# Side-chain swaps in a minibinder against HypA

A phenylalanine on a loop of the bacterial hydrogenase maturation factor HypA marked this site, surrounded by side chains of a 73-residue minibinder. Elsewhere, the starting binder paired with target strands and reached a target helix with its last residue.

Target sequence: MRSSARWKRKIIMHEVSIALGMAEELMRIARDNQARKITHIKLKIGKMSGIVTDSLIFAFDAIKSDYPLLSSALISIEEVPLVFKCSQCGENFEEDNLSFSSCPECKSYSLKLVSGEEQHIENVEVEV

Starting binder: NRRRRINPPLNINGLPRIEIYMSKLPPSEGLPTVRQRLRFIVVEVYQDGTESEPRVMTADEFLRYLERRRQQQ

The predicted pose of the binder on its target:
């Protein structure tokens, strides 16, 4: 009798899928810039992104050897906090989660998200 | 070996960036609580700089939108 595998595979597949898509884009960037290799990749990942950053690093490191221009690339991640700006009084404030709270200074509910949704490549360093 | 730094405006999963605003509707019949009156305005911003139409959501719709966005990766 075969034991049932447990499936947090949605979470693992999530970061692996992201890493694969990222690798394809990085290969295109390297080719478009006539680079001989990518040496460093800096990501910016926000608190609301749903990305588990350690898992993404692990996934990228596991797949990068299959991509000729990425095989020795190093990845670093800047994790970005959840920050709101009050549109009424201008106060910027950080939150731990989406609590739907008002501005702590003026109690207005008119807020703009300033950071925390990020999931993008900040920069790529290459050798040409 | 020459080194260059490239700053591409790419999301790592192909999803657009989003801008999020929150506001509160005035009190009205059928919406007695602050939470029921909260509205979220979401604008998707694509790599070419173009923006979606603003989409207005309740708090519950916004949480479901974020969950679906995470699962589309």
């Amino acid at each position: 009798m075969r034991s049932s595998a447990r499936w947090k595979r949605k979470i693992i597949m999530h970061e692996v899928s992201i890493a694969l898509g990222m690798a394809e884009e990085l290969m295109r960037i390297a080719r478009d810039n006539q680079a001989r290799k990518i040496t460093h990749i800096k990501l910016k990942i926000g608190k609301m992104s749903g990305i588990v950053t350690d898992s993404l690093i692990f996934a990228f490191d596991a797949i990068k050897s299959d991509y000729p221009l990425l095989s020795s690339a190093l990845i670093s991640i800047e994790e970005v906090p959840l920050v709101f700006k009050c549109s009424q009084c201008g106060e910027n404030f950080e939150e731990d989660n989406l609590s739907f709270s008002s501005c702590p200074e003026c109690k207005s509910y008119s807020l703009k998200l300033v950071s925390g949704e990020e999931q993008h490549i900040e920069n790529v360093e290459v050798e040409v | 070996n020459r080194r260059r730094r490239i700053n591409p405006p790419l999301n790592i999963n192909g999803l657009p960036r989003i801008e999020i605003y929150m506001s509160k509707l005035p009190p009205s019949e059928g919406l007695p609580t602050v939470r029921q009156r909260l509205r979220f305005i979401v604008v998707e911003v694509y790599q070419d700089g173009t923006e979606s139409e603003p989409r207005v959501m309740t708090a519950d719709e916004f949480l479901r939108y974020l969950e679906r966005r995470r699962q589309q990766q």

All structures and binding outcomes here were computed predictions, and none was measured.

## Trial 1: P8V+P9R

Placed in the starting binder, P8V+P9R shifted predicted binding favorably. In this binder loop, V8 kept touching target I29 and I121 and added a backbone hydrogen bond to E122. R9 lay against target H120 and paired with the backbone of I121 and E122, where P9 had made no lasting contact. Proline lacks an amide hydrogen, so removing it probably extended the strand pairing, though neither swap was tested alone. The pair became the running best.

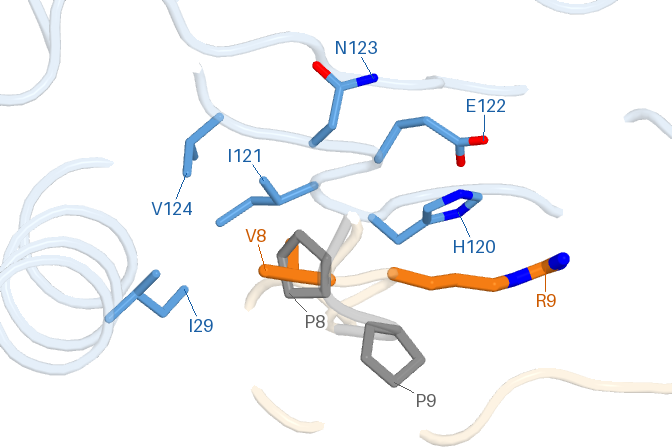
P8V+P9R near target I29, H120, I121 and E122, with old side chains gray, new ones orange and target residues blue. Only one of the repeated predictions is pictured each time, with dashes for its possible hydrogen bonds; a bond that most other predictions lack is treated as absent in the text.

## Trial 2: R17H+R35A

The computed outcome of R17H+R35A was a less stable complex. On the binder's second strand, H17 hydrogen-bonded to target E117, which arginine had rested against, and reached H120. In a binder loop, A35 gave up arginine's contact with target F100, the surrounded phenylalanine. That loss may have outweighed the gains, and the pair was dropped.

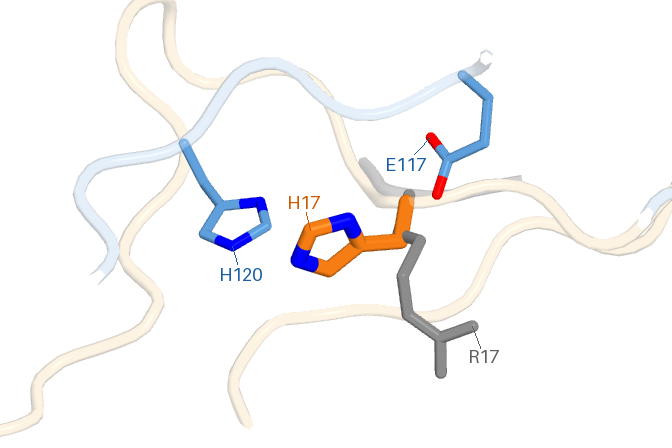
R17H beside target E117 and H120.

## Trial 3: I18L

The binder was altered by I18L, and its modelled grip tightened. Both residues at this second-strand position touched target E117 and bonded to it through the backbone. Binder Q73 gained contacts with target I51 and Q119, so leucine's different branching may have adjusted the wider fit, but the local contacts did not explain the gain. L18 was carried forward.

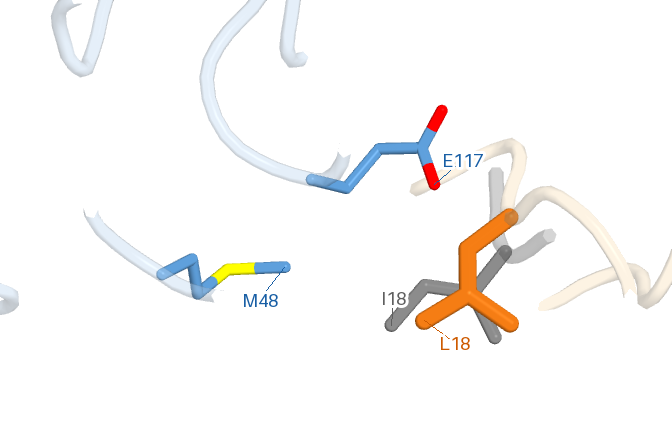
I18L beside target M48 and E117.

## Trial 4: L18I+V34P

With L18I+V34P, predicted binding appeared greatly diminished. L18I undid the previous swap while still touching target E117. In a binder loop, P34 lost valine's contact with target Y109, and binder Q73 lost its hydrogen bonds to target H14 and S49. The reversion probably explained part of the drop, and proline may also have distorted the loop. Neither was kept.

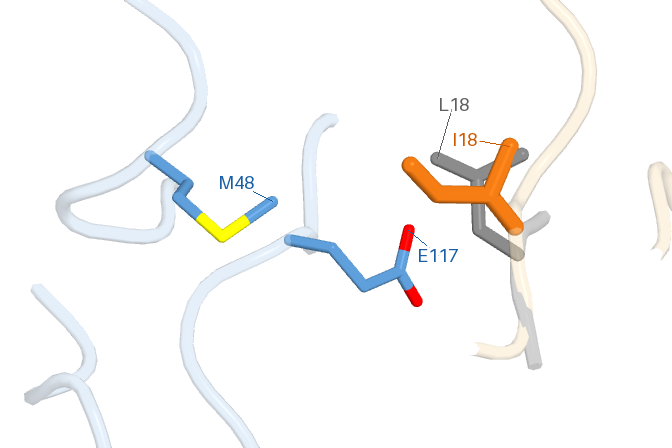
L18I beside target M48 and E117.

## Trial 5: R2V+L66F

R2V+L66F seemed to leave computed affinity lower. On the binder's first strand, V2 retained the backbone bond to target V128 and added packing there. In the binder helix, F66 met target M48 as leucine had, but binder I20 lost its own contact with M48. The larger ring perhaps crowded that spot, although its effect was not isolated. The running best stood.

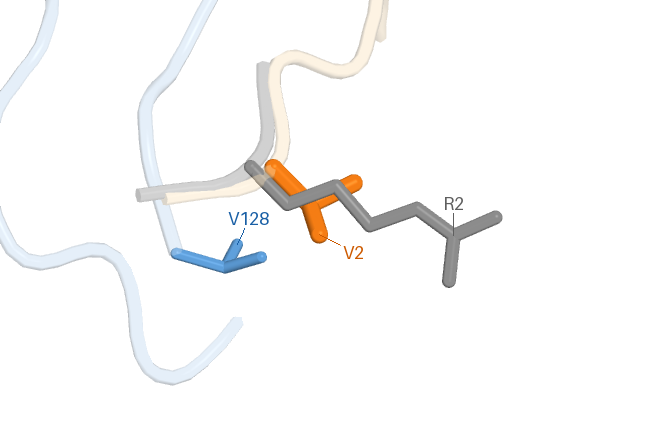
R2V beside target V128.

## Trial 6: Q36S

Predicted affinity after Q36S turned out about the same. Neither glutamine nor serine at this binder loop position engaged the target consistently, so there was apparently little to gain or lose. Q36 stayed.

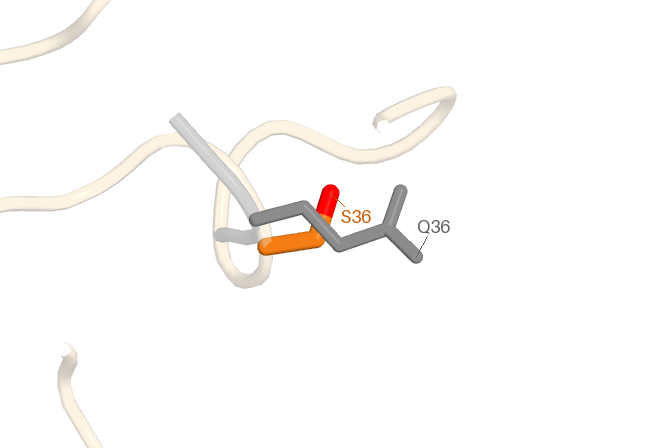
Q36S, with no target residue close enough to draw.

## Trial 7: L18N

Placed in the running best, L18N shifted predicted binding sharply for the worse. L18 had rested against target E117, but the variant could not be positioned reliably, leaving its contacts unknown. Asparagine is close to leucine in size but polar. Since isoleucine also trailed leucine, both hydrophobicity and shape likely mattered. L18 was retained.

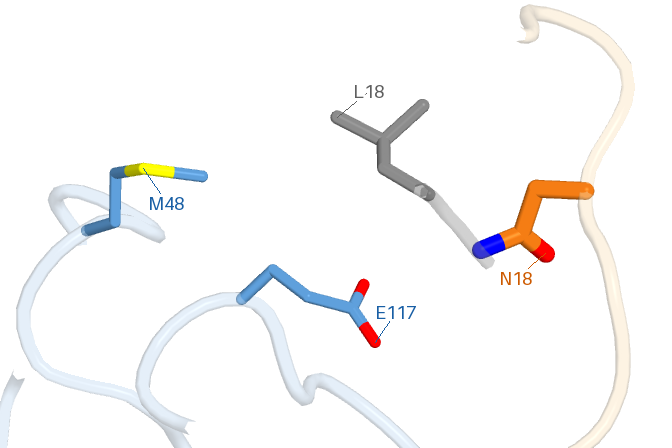
L18N laid onto the earlier design's pose, near target M48 and E117.

## Trial 8: V8L

The outcome of V8L was an essentially unchanged prediction of complex stability. Leucine preserved this loop position's contacts with target I29, I121 and E122 and also reached V124. The hydrophobic patch seemed to accept either aliphatic side chain without rewarding extra bulk. V8 stayed.

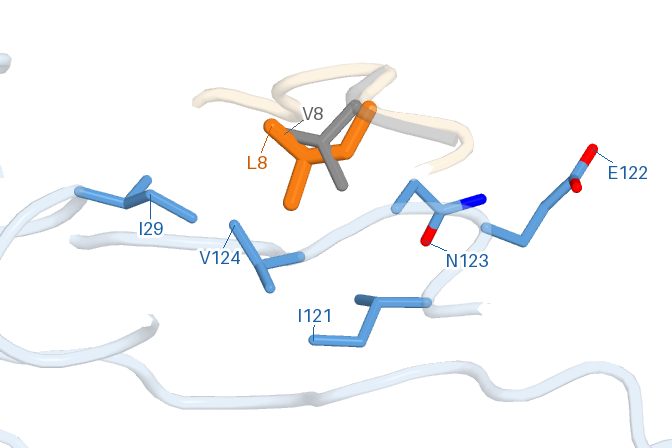
V8L among target I29, I121, E122 and V124.

## Trial 9: L66A+Q73Y

The binder received L66A+Q73Y, and its predicted grip loosened. In the helix, A66 no longer reached target M48. At the binder's end, Y73 still touched target H14 and I18 but lacked glutamine's hydrogen bonds to H14, Q119 and the S49 backbone. Either the lost packing or the lost polar bonds could have been responsible. Both swaps were discarded.

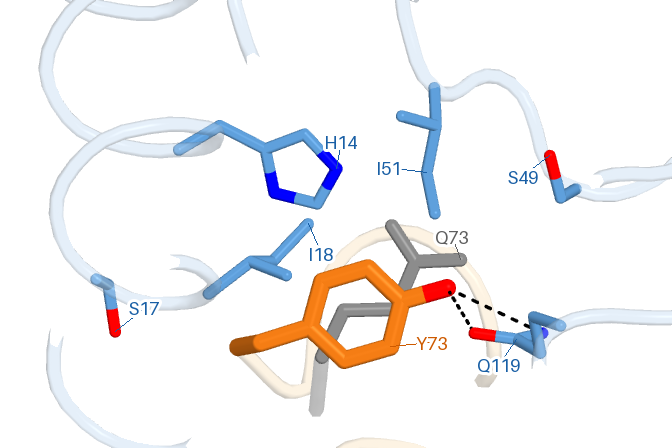
Q73Y near target H14, I18, S49, I51 and Q119.

## Trial 10: R17Q+R69P

In the presence of R17Q+R69P, modelled binding appeared far weaker. Binder Q17 settled against target E117, which R17 had only grazed, while P69 lost arginine's salt bridge to that glutamate. Binder Q73 also lost contacts with target H14, I18 and S49. Proline plausibly disrupted the binder helix and displaced its end, though the swaps were not separated. Neither was kept.

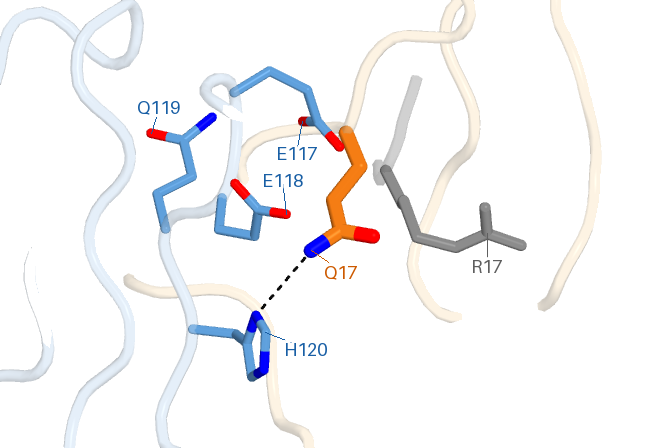
R17Q near target E117, E118, Q119 and H120.

## Trial 11: R2F+I12R

It seemed that R2F+I12R left expected affinity lower. Binder F2 kept the backbone bond to target V128. In the binder loop, R12 added a hydrogen bond to target Q119, but its packing moved from Q119 and H120 to target I18 and M22. A charge may have been unwelcome beside those hydrophobic residues, and binder Q73 again lost its bonds to target H14 and S49. The pair was set aside.

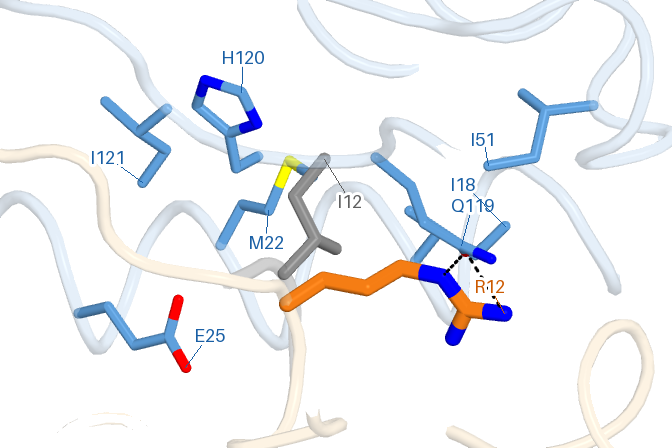
I12R among target I18, M22, Q119 and H120.

## Trial 12: R70H

Computed affinity following R70H came out about level. Histidine at this binder helix position preserved arginine's hydrogen bond to the backbone of target G50 and added packing there. Either donor apparently sufficed, and R70 stayed.

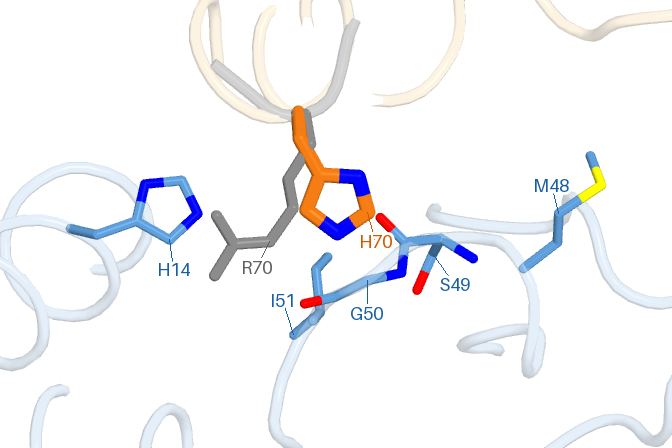
R70H near target M48, S49, G50 and I51.

## Trial 13: M22Q+I41T

Introduced into the running best, M22Q+I41T shifted predicted binding favorably. On the second strand, binder M22 had lain against target F100, Y109 and L111. Q22 kept the packing and backbone pairing with L111, while hydrogen-bonding to the backbone of target S101 and Y109. Position 41, on the binder's third strand, made no lasting target contact either way. Glutamine's amide seemed suited to the target loop's available backbone groups, but a contribution from T41 could not be excluded. Both were carried forward.

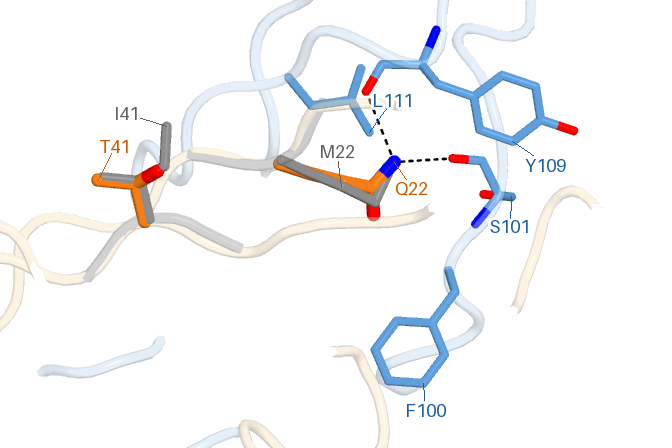
M22Q+I41T with target F100, S101, Y109 and L111.

## Trial 14: R3Q+R9Q

The modelled outcome of R3Q+R9Q was a complex of similar stability. Salt bridges from binder R3 to target E127 and from binder R9 to target E122 became hydrogen bonds, and the backbone pairing at position 9 survived. Positive charge therefore seemed dispensable at these positions. The running best kept both arginines.

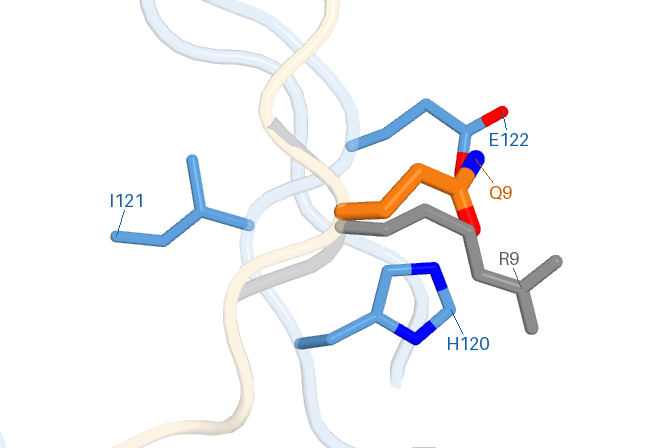
R9Q beside target H120, I121 and E122.

## Trial 15: R9H

The binder was altered by R9H, and its predicted grip stayed much as it was. Histidine exchanged the salt bridge for hydrogen bonds to target H120 and E122, keeping the backbone bonds to I121 and E122. This again suggested that the main chain did most of the work here. R9 remained.

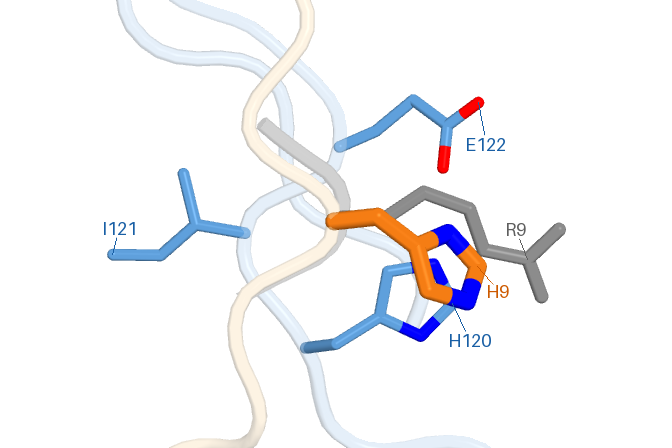
R9H beside target H120, I121 and E122.

## Trial 16: R9W+Q22L

With R9W+Q22L, computed binding appeared diminished. Binder W9 kept its backbone pairing and contact with target H120 but lost the salt bridge to E122. Binder L22 still held target L111, yet its nonpolar side chain could not bond to the S101 and Y109 backbone. This fitted a preference for an amide at position 22, although tryptophan may have shared the cost. Neither was kept.

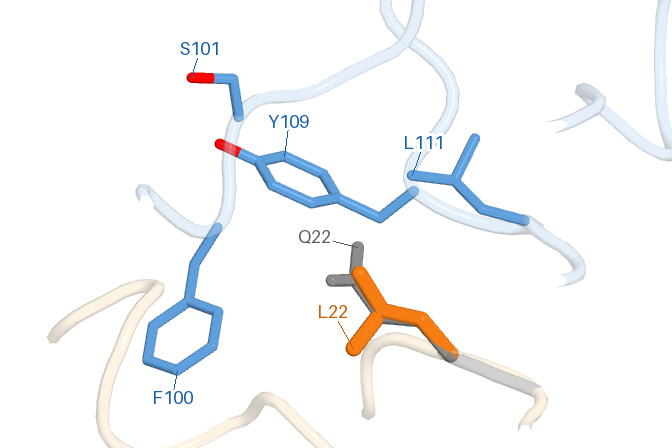
Q22L near target F100, S101, Y109 and L111.

## The final design

The best design came from trial 13, carried P8V+P9R+I18L+M22Q+I41T, and was predicted to bind far better than the start, with a confidently modelled interface.

Final binder: NRRRRINVRLNINGLPRLEIYQSKLPPSEGLPTVRQRLRFTVVEVYQDGTESEPRVMTADEFLRYLERRRQQQ

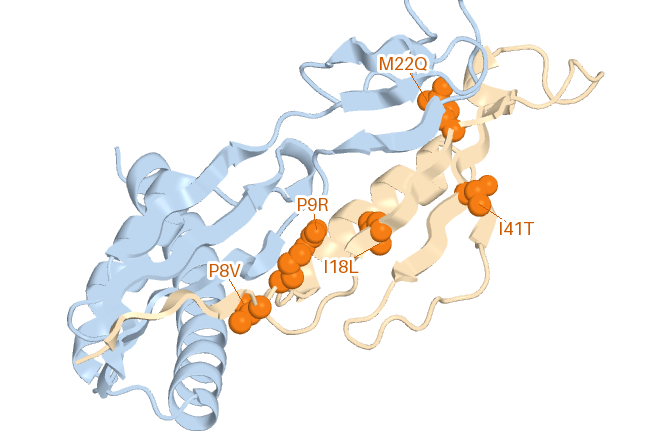
The whole final complex, with the target pale blue, the binder pale orange and side chains that differ from the start as orange spheres.

## What HypA wanted from a binder

The predictions favored extended backbone pairing between binder positions 2 to 12 and target Q119 to V128, with valine or leucine at 8 and arginine, glutamine or histidine at 9. On the binder's second strand, they favored leucine at 18 and, on evidence from paired swaps, glutamine at 22 to bond with the target loop's backbone.

The best design also surrounded target F100 with binder R35, L38, F40, A59 and L63, and set the aliphatic binder residues V34 and L66 against target Y109 and M48. Toward the binder's end, R69 paired with target E117, a hydrogen-bond donor at 70 met target G50, and Q73 bonded to target H14, S49 and Q119.

The clearest single swap to avoid was asparagine at binder position 18. Paired swaps argued less directly against proline at 8, 9, 34 or 69, alanine at 35 or 66, arginine at 12, and aromatic rings at 66 or 73.